Client: The target is a DUF3795 domain-containing protein from unclassified Candidatus Bathyarchaeota.

Target sequence: MRDLRGGRWLEPGDRALIGACGIDCSRCRIYLAYTAGDVEWQRQIIRDLFGEDSDIKPEQITCGGCGGDPSIHWSPDCRIRLCAHGRGLTACSQCPEFPCSKLEGFYAEGYEEARRNALRQREVGLEAWWREEVRRGRES

Starting nanobody: QVQLVETGGGLVQPGGSLRLSCTASGFIFYFGLETWYRQAPGKQRELVAVIFAGANLKNYTDSVRGRFTISRDNTKNMVYLQMNSLKPEDTAVYYCNVGGAKSWGQGTQVTVSS

Predicted starting complex, target first:
Amino acid sequence: MRDLRGGRWLEPGDRALIGACGIDCSRCRIYLAYTAGDVEWQRQIIRDLFGEDSDIKPEQITCGGCGGDPSIHWSPDCRIRLCAHGRGLTACSQCPEFPCSKLEGFYAEGYEEARRNALRQREVGLEAWWREEVRRGRES
Amino acid sequence: QVQLVETGGGLVQPGGSLRLSCTASGFIFYFGLETWYRQAPGKQRELVAVIFAGANLKNYTDSVRGRFTISRDNTKNMVYLQMNSLKPEDTAVYYCNVGGAKSWGQGTQVTVSS
Repeated sequence: MRDLRGGRWLEPGDRALIGACGIDCSRCRIYLAYTAGDVEWQRQIIRDLFGEDSDIKPEQITCGGCGGDPSIHWSPDCRIRLCAHGRGLTACSQCPEFPCSKLEGFYAEGYEEARRNALRQREVGLEAWWREEVRRGRES
Repeated sequence: QVQLVETGGGLVQPGGSLRLSCTASGFIFYFGLETWYRQAPGKQRELVAVIFAGANLKNYTDSVRGRFTISRDNTKNMVYLQMNSLKPEDTAVYYCNVGGAKSWGQGTQVTVSS
């Protein structure tokens, strides 16, 4: 039985939202707009990323989470995700080579929060980190 | 630190073609979103083309639509801009940007004149 206060952490669906690189997919606008079916939000995402006069359709803005259904990814060719998952890992924080040069490049381009998440995941483990993220989300 | 290197620019006559290339060192493609921008003297940097290779989504500014083609080779970690039917108004420094990053390379000069 699910905790009515949003206590879904630790279930398989929660693990699907743990980005391989350290991104929390539950806060990602692509994921949120897609799962809410929010067409106008998807159109705004298209404008932000591709400009005003795109013929890209809202239904092409899709993502079910980094660890979710492989056919429902915003970036199905993401090399960070493919590397981690190809090694049988949920996240790069579990990799003995962490943080590799691929990750350091990614983090340096504005994804410092993902780096902090990955470091915390290494310190306390994925499940404990996810509990912290769910609690932090409730308090905001 | 991501370092972007643009190549392939040069001097070409109107109607000619050039192929620009962009490489990123110290960075791998994480979301598949790459852009080409250009900046003519005295003007603001403007978007030319954008690609999300993971879903093969592309867009172009109107002035280049049908003449320019953006593409991505993930195995080589390279982004290309094929420029055909070049016009004098395409004269600019061309820059690439990868993965939504805020850093810029040095750019590559494209000059179209007779």

Consultant: Nothing here is measured in a lab; the structures and outcomes are all computed predictions.

Client: Numbering each chain sequentially, binder G26 grazes target G105, and L57 in CDR2 rests against target F50, I56, Q60 and W74. Can I order G26→P with L57→F without worrying about losing binding?

Consultant: No, predicted binding drops sharply, and no reliable pose emerges. Proline may strain CDR1, or phenylalanine may crowd the space leucine fills.

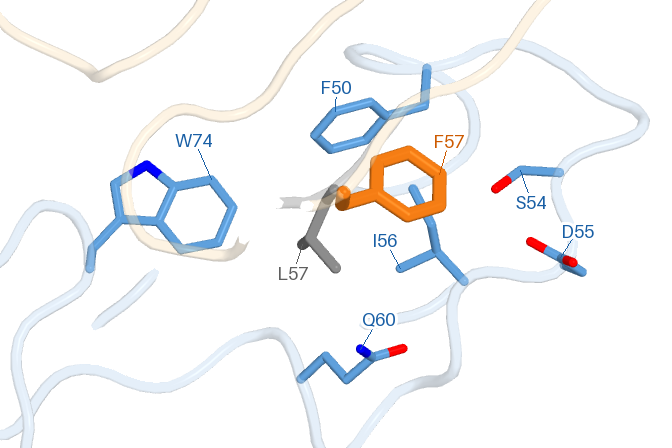
L57→F near target F50, I56, Q60 and W74, with the old side chain gray, the new one orange and target residues blue. These views use one predicted model apiece and draw its polar contacts as dashes; the text goes by what most predictions agree on, which may be fewer bonds.

Client: In CDR1, F27 lies against target G105, F106 and E109, I28 brushes target R79, and F31 meets target I23 and F106. Does combining F27→N, I28→Q and F31→Y reduce binding?

Consultant: Yes, it greatly reduces predicted binding. The variant has no dependable placement. A hydroxyl at 31 may suit its hydrophobic neighbors poorly, but any of the substitutions could be responsible.

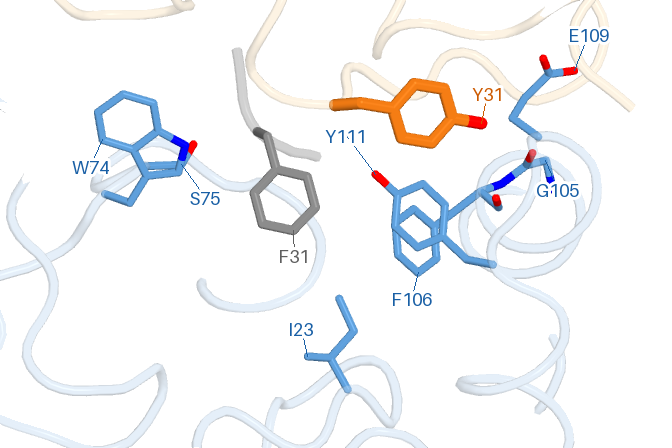
F31→Y near target I23, F106 and Y111.

Client: Binder I28 only skims target R79, while F52 in CDR2 contacts target F50, W74 and S75. Can I28→T with F52→H out-bind the starting design?

Consultant: Yes, by a wide predicted margin, so it becomes the template for further substitutions. T28 settles against target I80. H52 still contacts target F50 and W74 and adds a hydrogen bond to the W74 backbone. A ring that also offers polar atoms plausibly suits this spot, though T28 may share the credit.

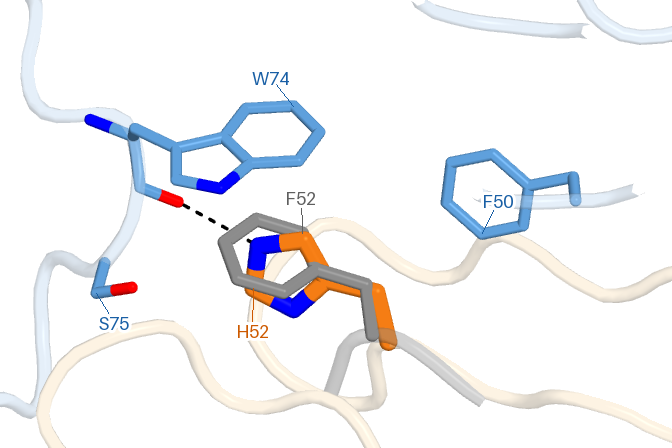
F52→H beside target F50, W74 and S75.

Client: L33 in CDR1 touches target L49 and F50, and binder L57 sits against target F50, I56, Q60 and W74. Should I prioritize L33→N with L57→I?

Consultant: No, deprioritize it; predicted binding falls steeply. With no trustworthy pose, I can only suggest that isoleucine's branch near the backbone fits poorly, or that asparagine is too polar for those hydrophobic neighbors.

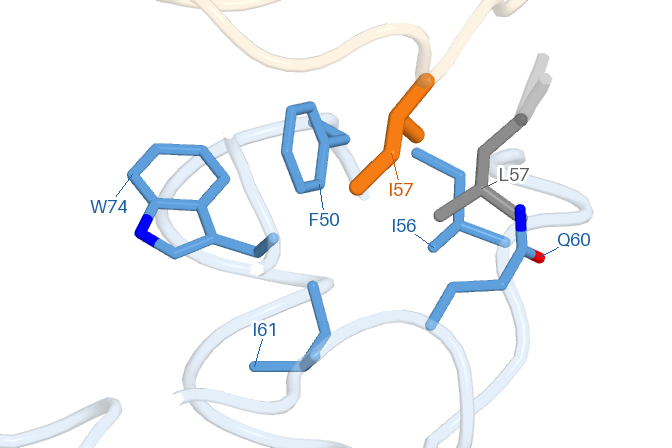
L57→I among target F50, I56, Q60 and W74.

Client: G32 in CDR1 lightly touches target S75, and V50 in CDR2 leans on target F50. Can I safely order G32→L with V50→I?

Consultant: No, binding is expected to drop substantially. L32 reaches target Y111, and I50 stays on target F50, so the contacts don't explain the loss. The loop may need glycine's flexibility.

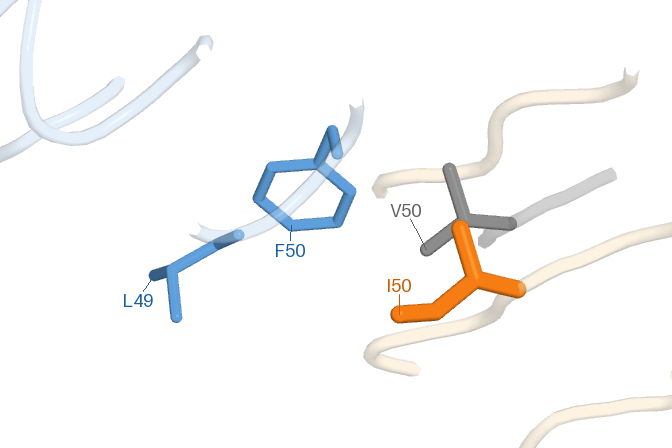
V50→I beside target L49 and F50.

Client: Y30 in CDR1 contacts target F106 and hydrogen-bonds through its backbone to target S75. Binder L57 still occupies the target's F50–W74 patch. Does Y30→H with L57→H reduce binding?

Consultant: Yes, the predicted reduction is large, and no convincing complex forms. Histidine may be too polar to replace leucine, or too small to replace tyrosine.

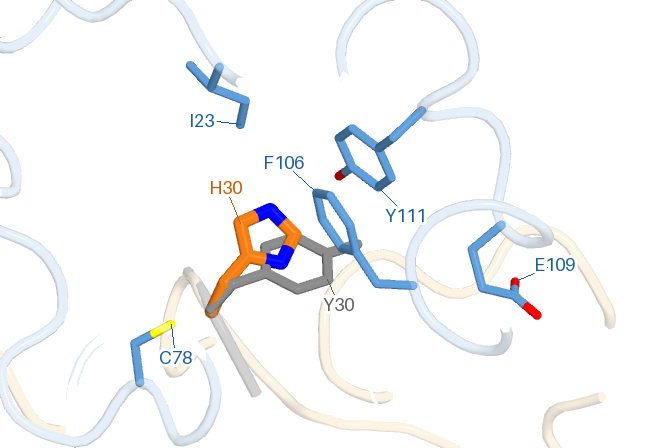
Y30→H near target F106, E109 and Y111.

Client: With binder G32 skimming target S75 and binder L57 on that same patch, can G32→N with L57→P out-bind the template?

Consultant: No, it is predicted to fall far short. Its placement is uncertain. Both substitutions restrict the backbone, and proline probably also sacrifices leucine's hydrophobic reach.

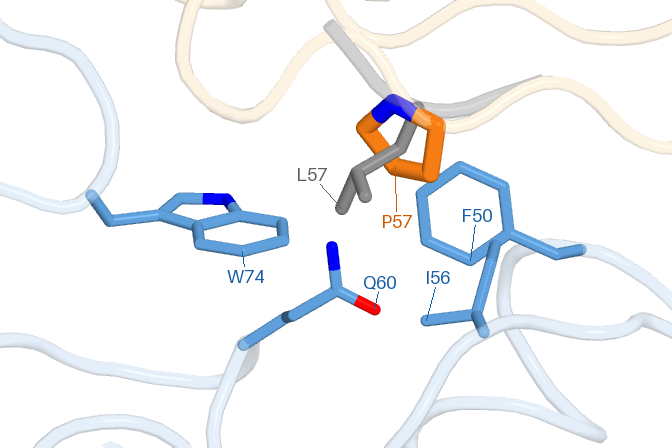
L57→P near target F50, I56, Q60 and W74.

Client: Binder L33 rests on target L49 and F50, while A55 in CDR2 has no consistent contact. Should I prioritize L33→T with A55→R?

Consultant: Yes, prioritize it; predicted binding rises, and this becomes the template. R55 lies against target W74 and hydrogen-bonds to the backbones of target Q60, T62 and H73, plus the T62 side chain. T33 retains only target F50, and binder L57 loses target Q60. Arginine's length and multiple hydrogen-bond donors probably outweigh those losses, although its effect isn't isolated.

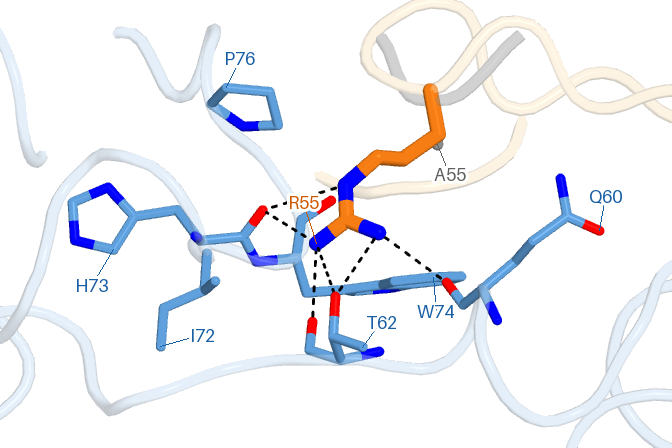
A55→R among target Q60, T62, H73 and W74.

Client: Binder Y30 touches target F106, and binder R55 holds that hydrogen-bond network. Can I order Y30→V with R55→Y without risking binding?

Consultant: No, expect a steep drop. No credible pose results. Tyrosine is unlikely to reproduce arginine's network, and valine removes an aromatic surface from CDR1.

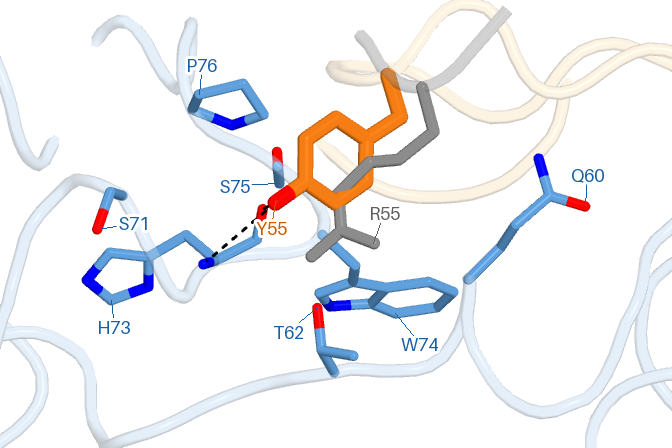
R55→Y near target Q60, T62, H73 and W74.

Client: Alongside R55's network, binder L57 contacts target F50, I56 and W74, and G100 in CDR3 grazes target E109. Does combining R55→L, L57→I and G100→Q reduce binding?

Consultant: Yes, predicted binding is much weaker. L55 touches target W74 and P76 without hydrogen bonds, I57 loses target W74, and binder N59 loses its bond to target E52. Binder Q100 and A101 gain backbone bonds to target E109, and Q100 meets target G110 and Y111. These and other added contacts apparently cannot offset the CDR2 losses.

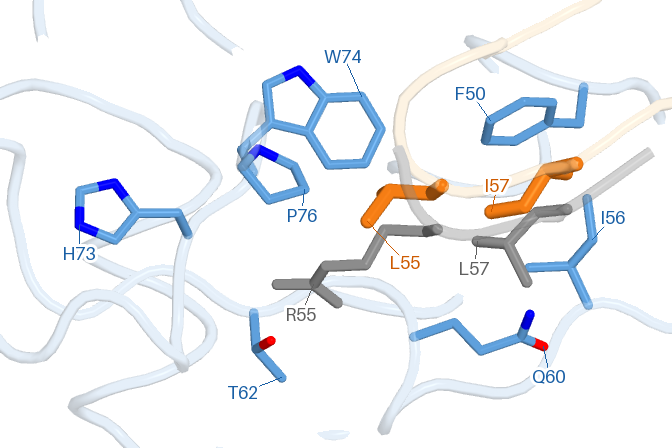
R55→L and L57→I near target F50, I56, T62, W74 and P76.

Client: Binder F27 now only brushes target G105 and F106, and the backbone of G99 in CDR3 hydrogen-bonds to target Y111. Can F27→H with G99→R out-bind the template?

Consultant: No, the prediction is roughly a tie, so the template stays. H27 skims target S101 and E109, while R99 lies against target Y111 and hydrogen-bonds to it. Binder R55 gains target P76, but binder A101 loses target E109. The changes may simply balance.

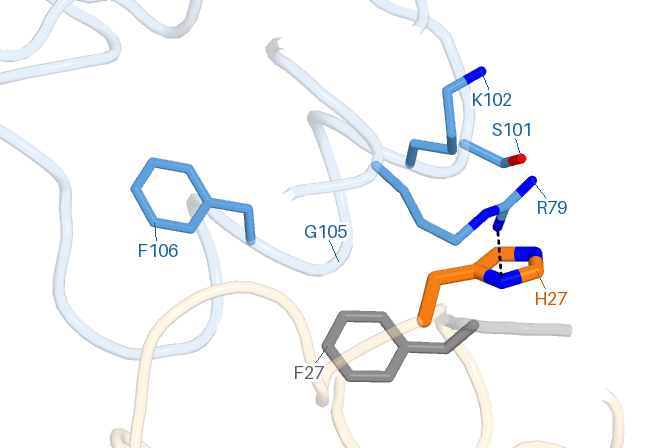
F27→H near target S101, G105 and F106.

Client: Besides F27's light contacts, F29 in CDR1 has no regular partner, and binder G100 just reaches target E109. Should I prioritize F27→H, F29→H and G100→F together?

Consultant: Yes; predicted binding rises, making this the template. H27 hydrogen-bonds to target E109, H29 bonds to target D77 and pairs backbones with target R79, and F100 rests on target Y111. Binder T28 gains target K102, and binder Y30 bonds to target E109 as binder A101 leaves it. Donors facing acidic residues and an added aromatic contact may both help.

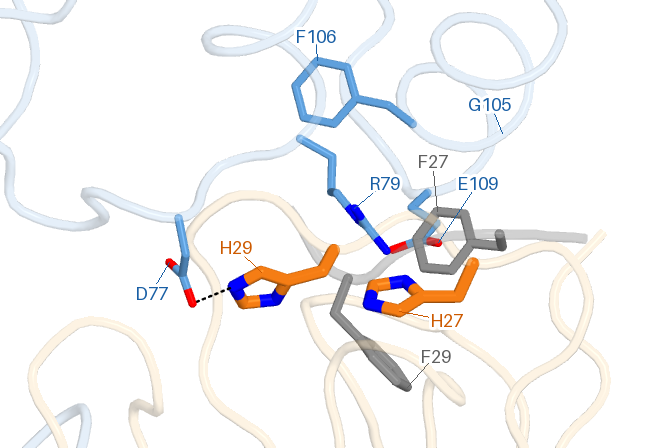
F29→H and F27→H near target D77, R79 and E109.

Client: A53 in CDR2 grazes target D77, and the binder's own K102 in CDR3 makes no lasting contact. Can I order A53→H with K102→R without losing binding?

Consultant: Yes, predicted binding holds about steady, and the template is unchanged. H53 still only grazes target D77, R102 finds no stable partner, and binder H27 loses its packing against target E109. Both substituted positions seem peripheral.

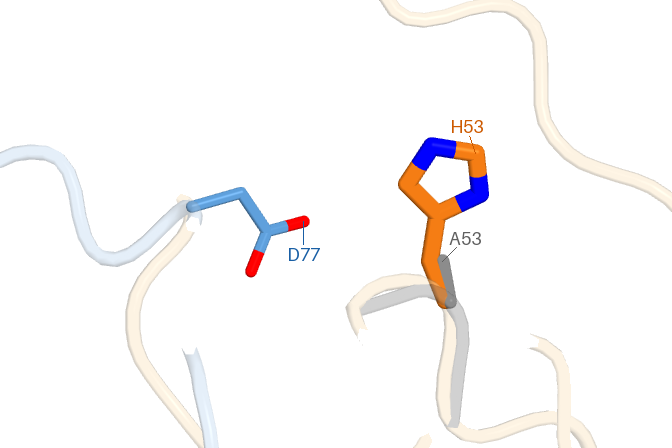
A53→H beside target D77.

Client: Binder Y30 contacts target F106, E109 and Y111, hydrogen-bonding to E109. N59 in CDR2 touches target F50 and S54 and bonds to the target backbone at F50 and E52. Does Y30→W with N59→L reduce binding?

Consultant: Yes, modelled binding falls heavily, leaving no reliable pose. Leucine's side chain cannot hydrogen-bond, and tryptophan may be too bulky; either could explain it.

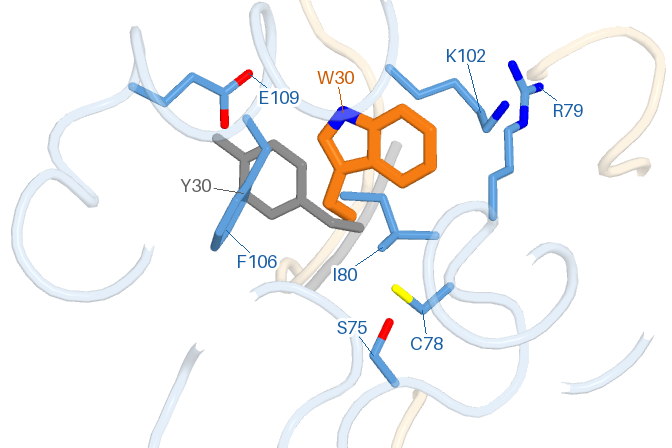
Y30→W near target R79, F106 and E109.

Client: Starting from those same contacts, can Y30→I with N59→Y out-bind the template?

Consultant: No, it falls far short in the prediction. I30 touches target F106 and bonds through its backbone to target S75, but loses target E109 and Y111. Binder H29 loses target D77 and R79. Y59 lies along target F50, G51, D53 and S54 and hydrogen-bonds to D53, which also gains a salt bridge with binder R65. The CDR1 losses probably outweigh these gains.

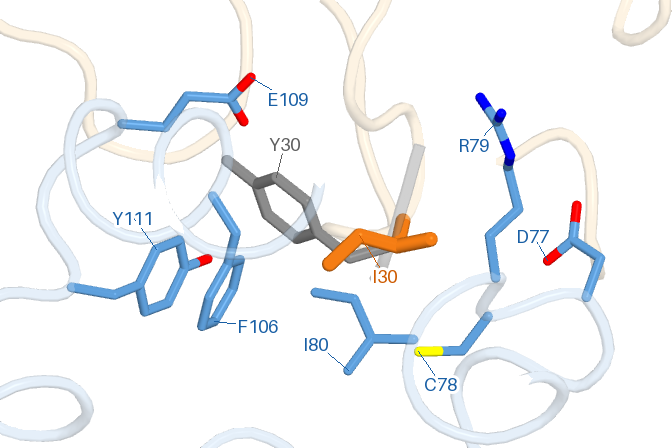
Y30→I near target D77, R79, F106 and E109.

Client: Which design comes out best overall?

Consultant: The one carrying F27→H, I28→T, F29→H, L33→T, F52→H, A55→R and G100→F. It has a confidently modelled interface and is predicted to bind far better than the start.

Final sequence: QVQLVETGGGLVQPGGSLRLSCTASGHTHYFGTETWYRQAPGKQRELVAVIHAGRNLKNYTDSVRGRFTISRDNTKNMVYLQMNSLKPEDTAVYYCNVGFAKSWGQGTQVTVSS

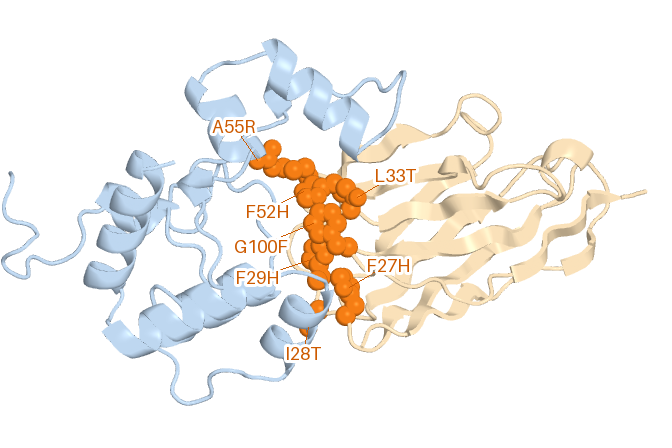
The whole final complex, with the target pale blue, the binder pale orange and side chains that differ from the start as orange spheres.

Client: What does this target want from a binder?

Consultant: The predictions favor covering two hydrophobic patches and hydrogen-bonding around their edges. Around target F50 and W74, they favor binder leucine at 57 for packing, with histidine at 52, arginine at 55 and asparagine at 59 bonding to the target backbone. Around target F106 and Y111, they favor aromatic binder residues Y30, F31 and F100, with histidines at 27 and 29 engaging target E109 and D77.

They disfavor variants that replace binder Y30, G32, R55, L57 or N59, even with similar side chains, while binder positions 53 and 102 look tolerant. Because substitutions always come in groups, these preferences remain inferences. Avoid trading established hydrogen-bond networks for extra contacts elsewhere.